# Swaps in a minibinder against a pRiA4b Orf3-like protein

The target is a bacterial plasmid pRiA4b Orf3-like domain-containing protein.

Target sequence: MIVTLKIKLGTYWSCDIELEDSSTLEDVHFAIQRAVDFDNDHLYEFFVSRTERSRDRTVYDDENGKLFDTVIRDIFPLDRDRRLFYLFDYGDSWIFCVSRTRKSPHEAIDGIKYPRVVKETGERPIQYDFEDEDEYDDEQEED

Starting binder: SYYDSEYYQYLLEQIDKTQDDIDNNIYVIEDYIDALEEEEEDEEVEELKEEAIAALARLRVLIPRLIILIILALA

Folding the sequences together gives this model.
């Protein structure tokens, strides 16, 4: 069955992604990276907790192997006081909130490839922001 | 300053707890906003509204508390 996830980064960007409810957390990771247009060049994890700062967490990562065999059908629904977060890049700490929307599940539509983005709101973040000219262009070093 | 390490650690713990409570109440309000944007009509939307109203009331207390805790920690 196809379900719709809402992916939020802060208050300024979100998207809705349709995917199979048998998608693994690794599949969700790939879908998010494509949607936000990041380079998929760092480690990542998911965790279930009250908030993104809460220390009481259930972690899904490469070390415990749960990224590859945990499917979203088995995670959702969550209790109202629990949310799924996606942490990408332990250095820059990009944290997305992943939720299942209230849209009814449906069968996959013939000829449609999943996962697919069906809604996007706000401005995409820039993964590597080089707008500070002083940091970026060293070819014009002082002489 | 007197017992700075223990008192300072207490303040940091209270700040962390208060920030966590604030974040959770913001999520409760966002759930209601998301439900309105989805335009699904069911009983759950009314429950989300009631929870969002309660979350707003809690934030009116939590935000001033956080400010006071931060001021104390910077002293």

All structures and binding changes here are computed predictions, not observations.

## Y2D, L12I, N24D

Problem: Binder Y2 (loop) and L12 (helix 1) make no steady contact; N24 (helix 1) rests against target R50. Do these swaps improve predicted recognition?

Solution: No, predicted recognition worsens. D24 forms salt bridges with target R50 and R83, but binder D20 loses its bonds to R50 and S54 while gaining R53. Neighboring acids may compete.

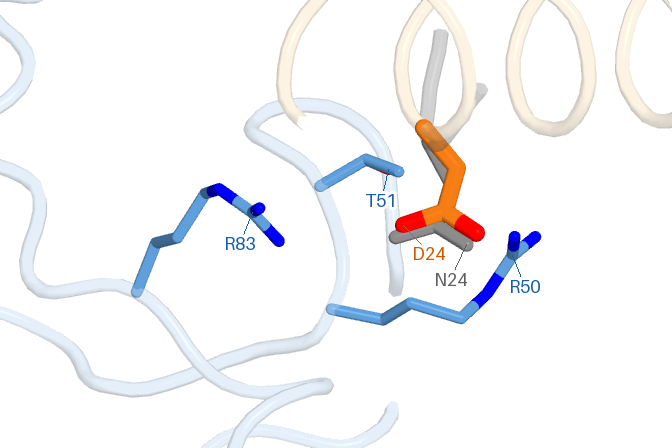
N24D beside target R50, T51 and R83, with the old side chain gray, the new orange and target residues blue. Here and below, any dashes link polar atoms that lie close in one sampled model; some don't hold up in repeat predictions, and the text doesn't count them.

## D16T, D34E, E40R

Problem: In helix 1, D16 grazes target R53 and R55, and D34 contacts K6 and pairs with K8; loop residue E40 touches target R102. What is the expected effect on binding?

Solution: Binding is expected to fall sharply, and no reliable pose emerges. R40 may repel target R102.

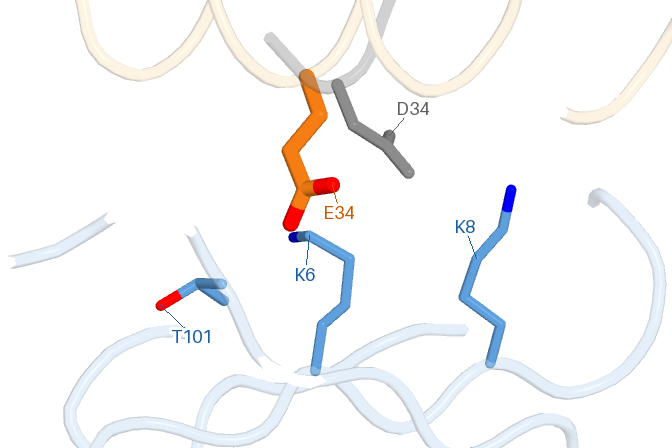
D34E beside target K6, K8 and T101.

## D20Y, Y27G, E44Y

Problem: In helix 1, D20 bonds to target R50, T51 and S54, and Y27 covers T51, R83 and F85; E44 (helix 2) pairs with target R102. Does the candidate or the current lead rank higher?

Solution: The lead is predicted to bind far more strongly. The candidate's placement is uncertain, plausibly because two salt-bridging acids and a large packing surface vanish.

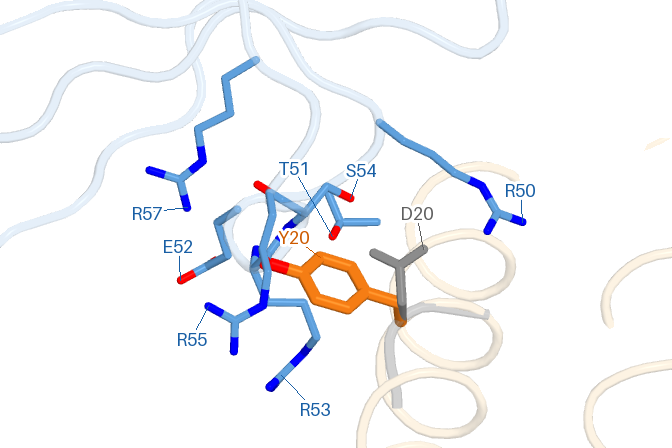
D20Y overlaid on the earlier pose, near target R50, T51, R53 and S54.

## D16Q, D21Y, D23L

Problem: Along helix 1, D16 grazes target R53 and R55, D21 pairs with R50, and D23 with R53. Does recognition improve?

Solution: No, predicted recognition worsens greatly, with no dependable pose. Removing three acids probably leaves this arginine-rich target loop short of partners.

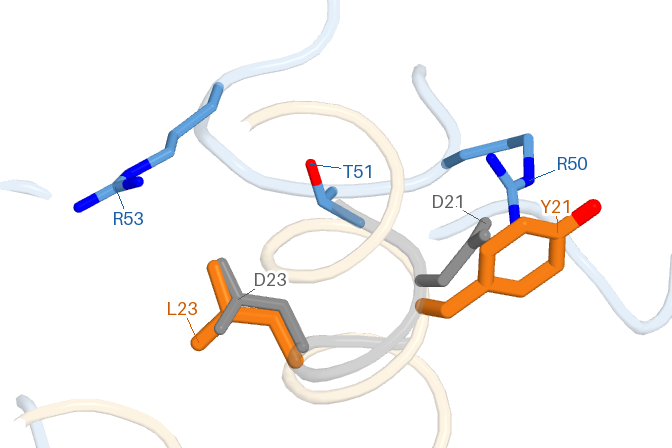
D23L and D21Y beside target R50, T51 and R53.

## D20R, A35F, E44V

Problem: Binder D20 and E44 pair with target R50 and R102 respectively; A35 (helix 1) grazes R102. What effect is expected?

Solution: Binding is expected to diminish. F35 leans on target R102, but V44 loses contact and R20 sits beside target R50, likely repelling it.

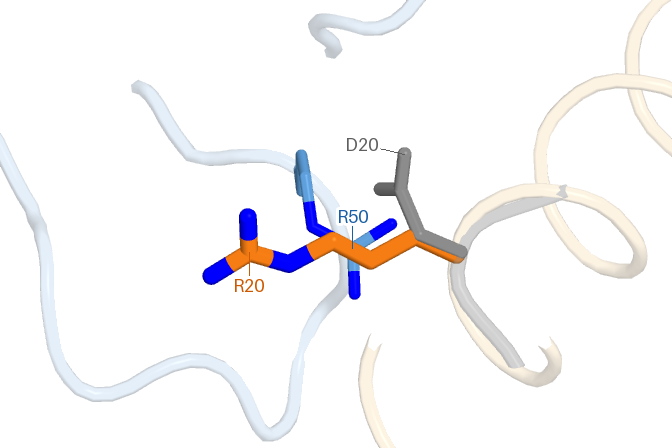
D20R beside target R50, with the old binder overlaid on the new pose.

## Y27L, D31Q

Problem: In helix 1, Y27 covers target T51, R83 and F85, and D31 pairs with R83. Which ranks higher, candidate or lead?

Solution: The candidate is predicted to bind more strongly and becomes the current lead. L27 keeps target T51 and R83, while Q31 only grazes R80. Binder N24 now hydrogen-bonds to R83, and L48 and E51 settle against R80. The smaller leucine may let the helices seat better, though neither swap is tested alone.

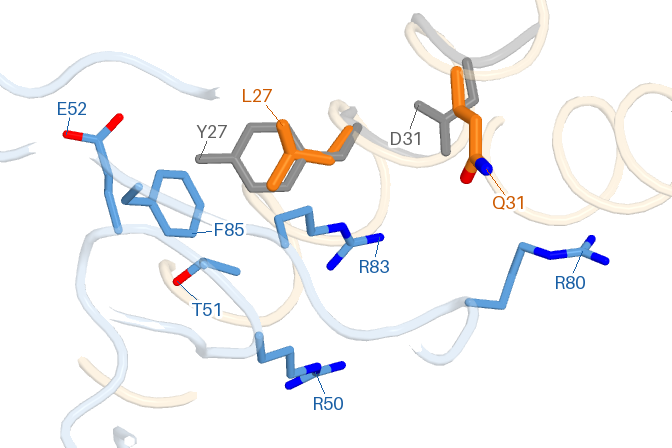
Y27L and D31Q among target T51, R80, R83 and F85.

## L27M, D34R, E47R

Problem: Binder L27 touches target T51 and R83, D34 pairs with K8, and E47 (helix 2) with R80. Does recognition improve?

Solution: No, predicted recognition worsens greatly. M27 reaches target F85, but R34 faces target K8 and R47 approaches R102. Repulsion probably outweighs the added packing.

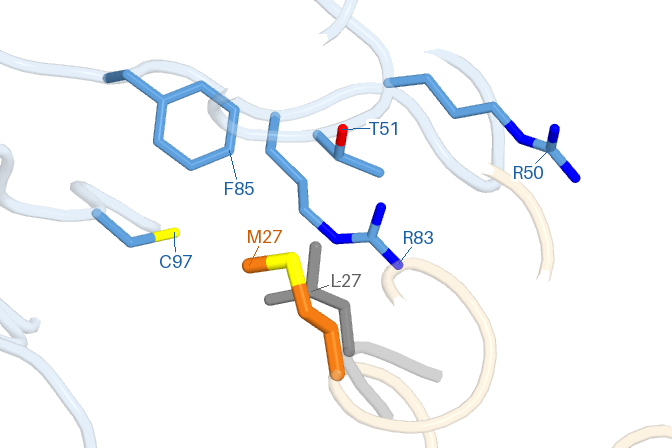
L27M beside target T51, R83 and F85.

## D4G, E40P, E50Q

Problem: Binder D4 (loop) and E50 (helix 2) make no steady contact; E40, between the helices, touches target R102. What effect is expected?

Solution: Binding is expected to strengthen, and this candidate becomes the current lead. None of the new residues holds a target contact, though binder Q31, A35 and E38 now rest on R80, R102 and K6 respectively. Proline might stiffen the loop, but the contacts do not establish a cause.

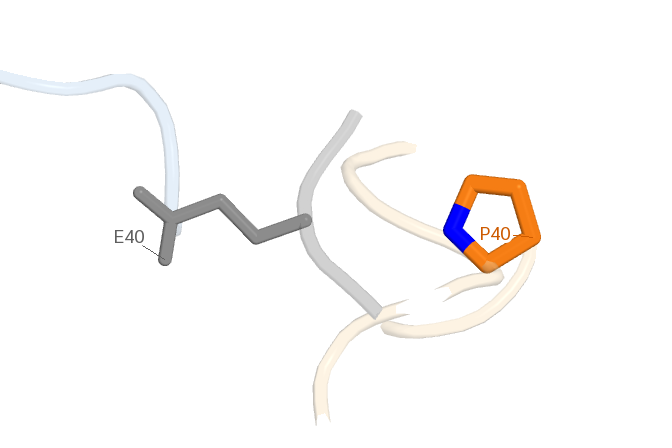
E40P, with the old binder overlaid on the new pose and no target residue near enough to draw.

## Q19A, E30Q

Problem: In helix 1, Q19 lies against target R53 and E30 pairs with K8. How does the candidate rank against the lead?

Solution: The lead is predicted to bind more strongly. A19 still touches target R53, but Q30 only brushes K8 and T11. The lost salt bridge is the likelier cost.

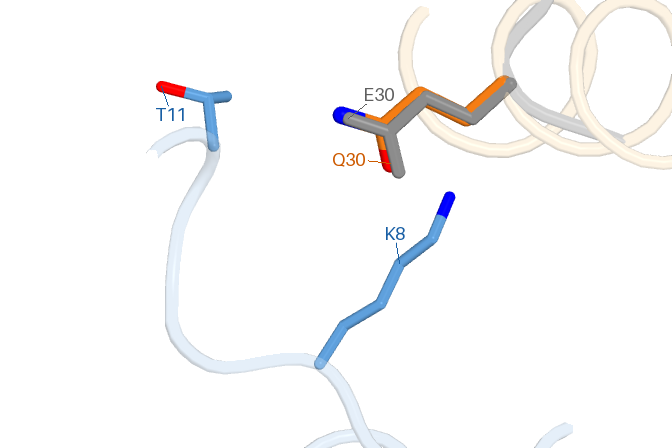
E30Q beside target K8 and T11.

## Q19R, L48D

Problem: Binder Q19 touches target R53, and L48 (helix 2) rests on R80. Does recognition improve?

Solution: No, predicted recognition worsens greatly. R19 brings positive charge to target R53, and binder D16 loses its bridge to R55. D48 makes no steady contact, suggesting that an acid cannot replace leucine's packing here.

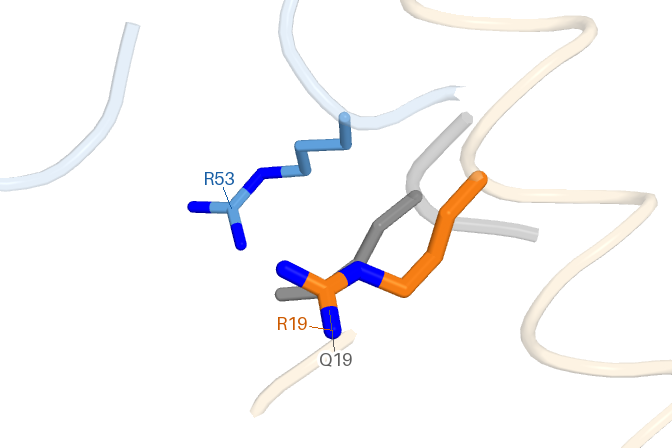
Q19R beside target R53.

## D23F, D42Q

Problem: Binder D23 touches target T51 and pairs with R53; loop residue D42 grazes target R102. What effect is expected?

Solution: Binding is expected to fall sharply. F23 touches both T51 and R53 without a salt bridge, and Q42 loses contact. Packing seems a poor substitute for charge here.

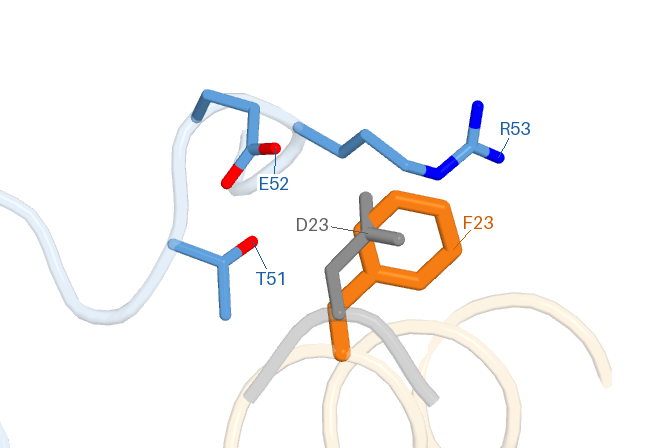
D23F beside target T51, E52 and R53.

## Q19A, E30Q, E47R

Problem: Binder Q19 touches target R53, while E30 and E47 pair with K8 and R80. Which ranks higher, candidate or lead?

Solution: The lead is predicted to bind more strongly. A19 keeps its contact, Q30 loses its bridge, and R47 faces target R80, which also loses binder E44. Poorer charge matching probably explains the decline.

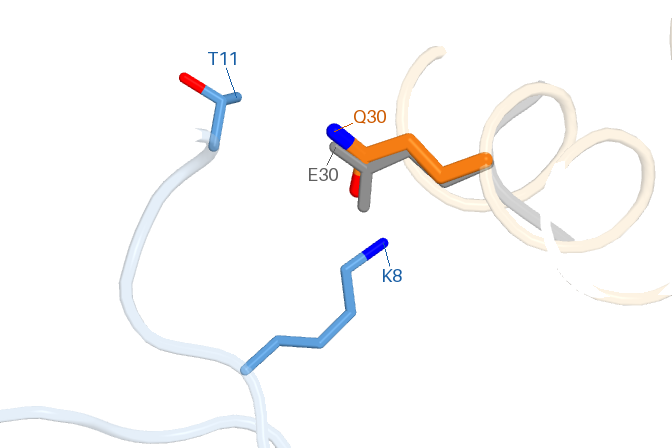
E30Q near target K8 and T11.

## E30G, E39L, L48A

Problem: Binder E30 pairs with target K8, loop residue E39 grazes R102, and L48 rests on R80. Does recognition improve?

Solution: No, predicted recognition worsens greatly. The pose shifts, G30 scarcely reaches target K8, and L39 and A48 lose contact. Glycine may also loosen the helix.

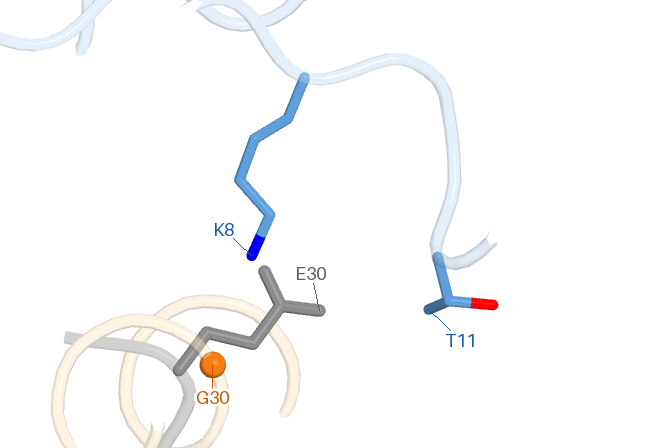
E30G beside target K8 and T11.

## Q19D, D20V, D34L

Problem: Binder Q19 touches target R53, D20 bonds to R50, T51 and S54, and D34 pairs with K8. What effect is expected?

Solution: Binding is expected to fall sharply, with no trustworthy pose. Valine and leucine cannot form the aspartates' polar bonds, and D19 apparently fails to compensate.

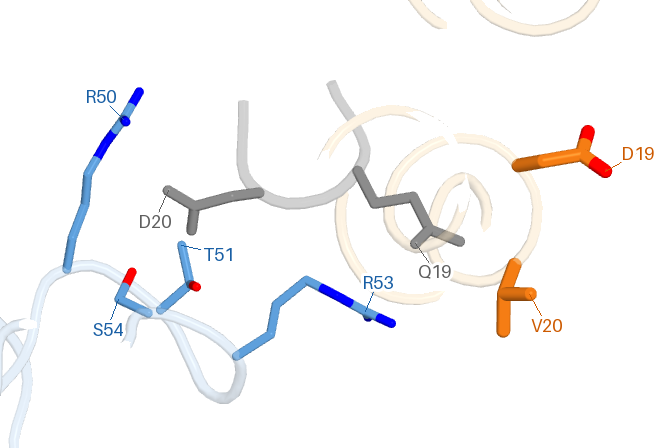
D20V and Q19D overlaid on the earlier pose, near target R50, T51, R53 and S54.

## D21N, E44S

Problem: Binder D21 pairs with target R50, and E44 with both R80 and R102. How does the candidate rank against the lead?

Solution: The lead is predicted to bind more strongly. N21 hydrogen-bonds to target R50, while S44 just brushes R102. Neutral polar groups seem unable to match the salt bridges.

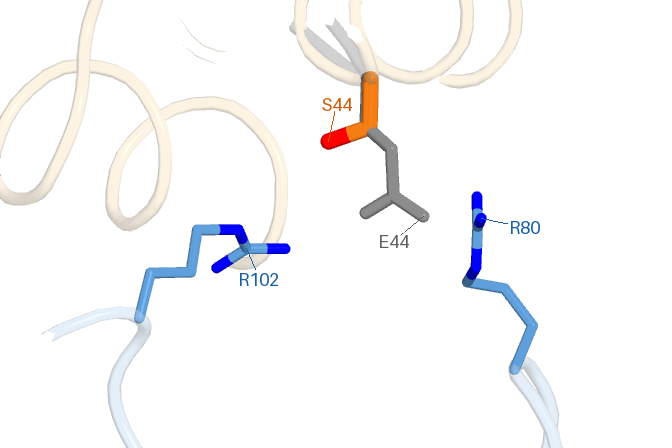
E44S beside target R80 and R102.

## N24Y, L27F, L48E

Problem: Binder N24 touches target R50 and hydrogen-bonds to R83; L27 rests on T51 and R83, and L48 on R80. Does recognition improve?

Solution: No, predicted recognition worsens greatly, and the pose is unresolved. Two aromatic rings may crowd the site, while E48 gives up a hydrophobic side chain.

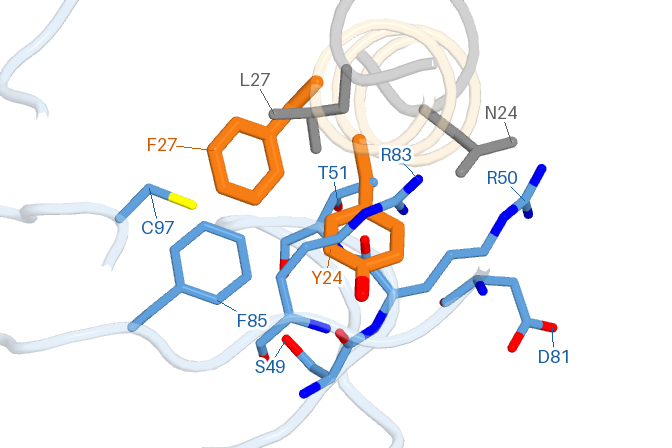
N24Y and L27F overlaid on the earlier pose, near target R50, T51, R83 and F85.

## Q19A, E39G

Problem: Binder Q19 touches target R53, and E39 grazes R102. What effect is expected?

Solution: Binding is expected to stay about the same, so the lead is kept. A19 and G39 retain those contacts, while others around target R80 and R102 rearrange. This tolerance points toward E30Q as the costly partner in the earlier Q19A, E30Q candidate.

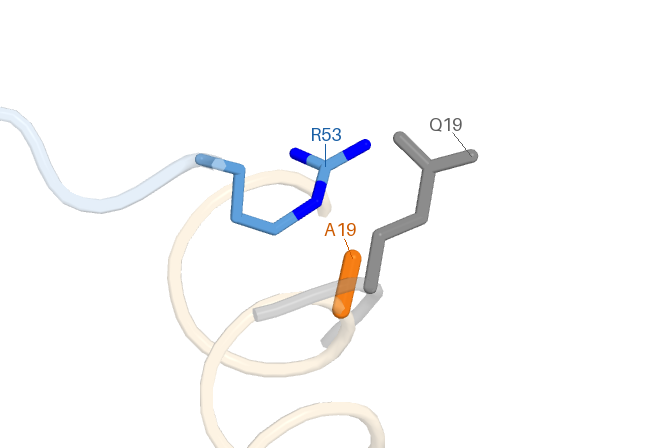
Q19A beside target R53.

## L27K, A35R, L48I

Problem: Binder L27 rests on target T51 and R83, A35 on R102, and L48 on R80. Which ranks higher, candidate or lead?

Solution: The lead is predicted to bind far more strongly. The candidate has no convincing pose, probably because K27 and R35 put positive charges where target arginines lie.

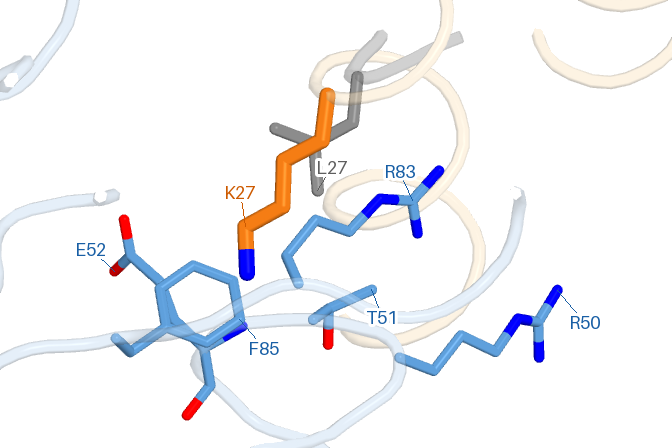
L27K overlaid on the earlier pose, near target R50, T51, R83 and F85.

## The resulting design

The best design carries D4G, Y27L, D31Q, E40P and E50Q. It is predicted to bind far better than the start, with a confidently modelled interface.

Final binder: SYYGSEYYQYLLEQIDKTQDDIDNNILVIEQYIDALEEEPEDEEVEELKQEAIAALARLRVLIPRLIILIILALA

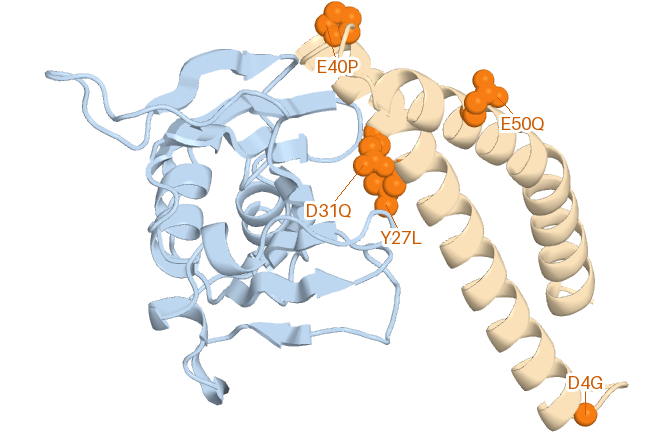
The final complex, with the target pale blue, the binder pale orange and changed side chains as orange spheres.

## What this target wants

The predictions favor well-placed acids facing the target's arginines and lysines. On binder helix 1, D16 meets target R55, D20 and D21 meet R50, D23 meets R53, E30 and D34 meet K8, and E38 meets K6. On helix 2, E44, E47 and E51 surround target R80, with E44 also reaching R102.

Between these charges, the predictions favor neutral residues: binder N24 to hydrogen-bond with target R83, L27 against T51 and R83, Q31 and L48 against R80, and A35 against R102. Binder positions 19 and 39 appear to tolerate small side chains.

They disfavor positive charges at the interface and the loss of the acids above. Extra acid is no guarantee either, since candidates adding it at 19, 24 or 48 all fare worse. Because every candidate combines swaps, each single-position preference remains an inference.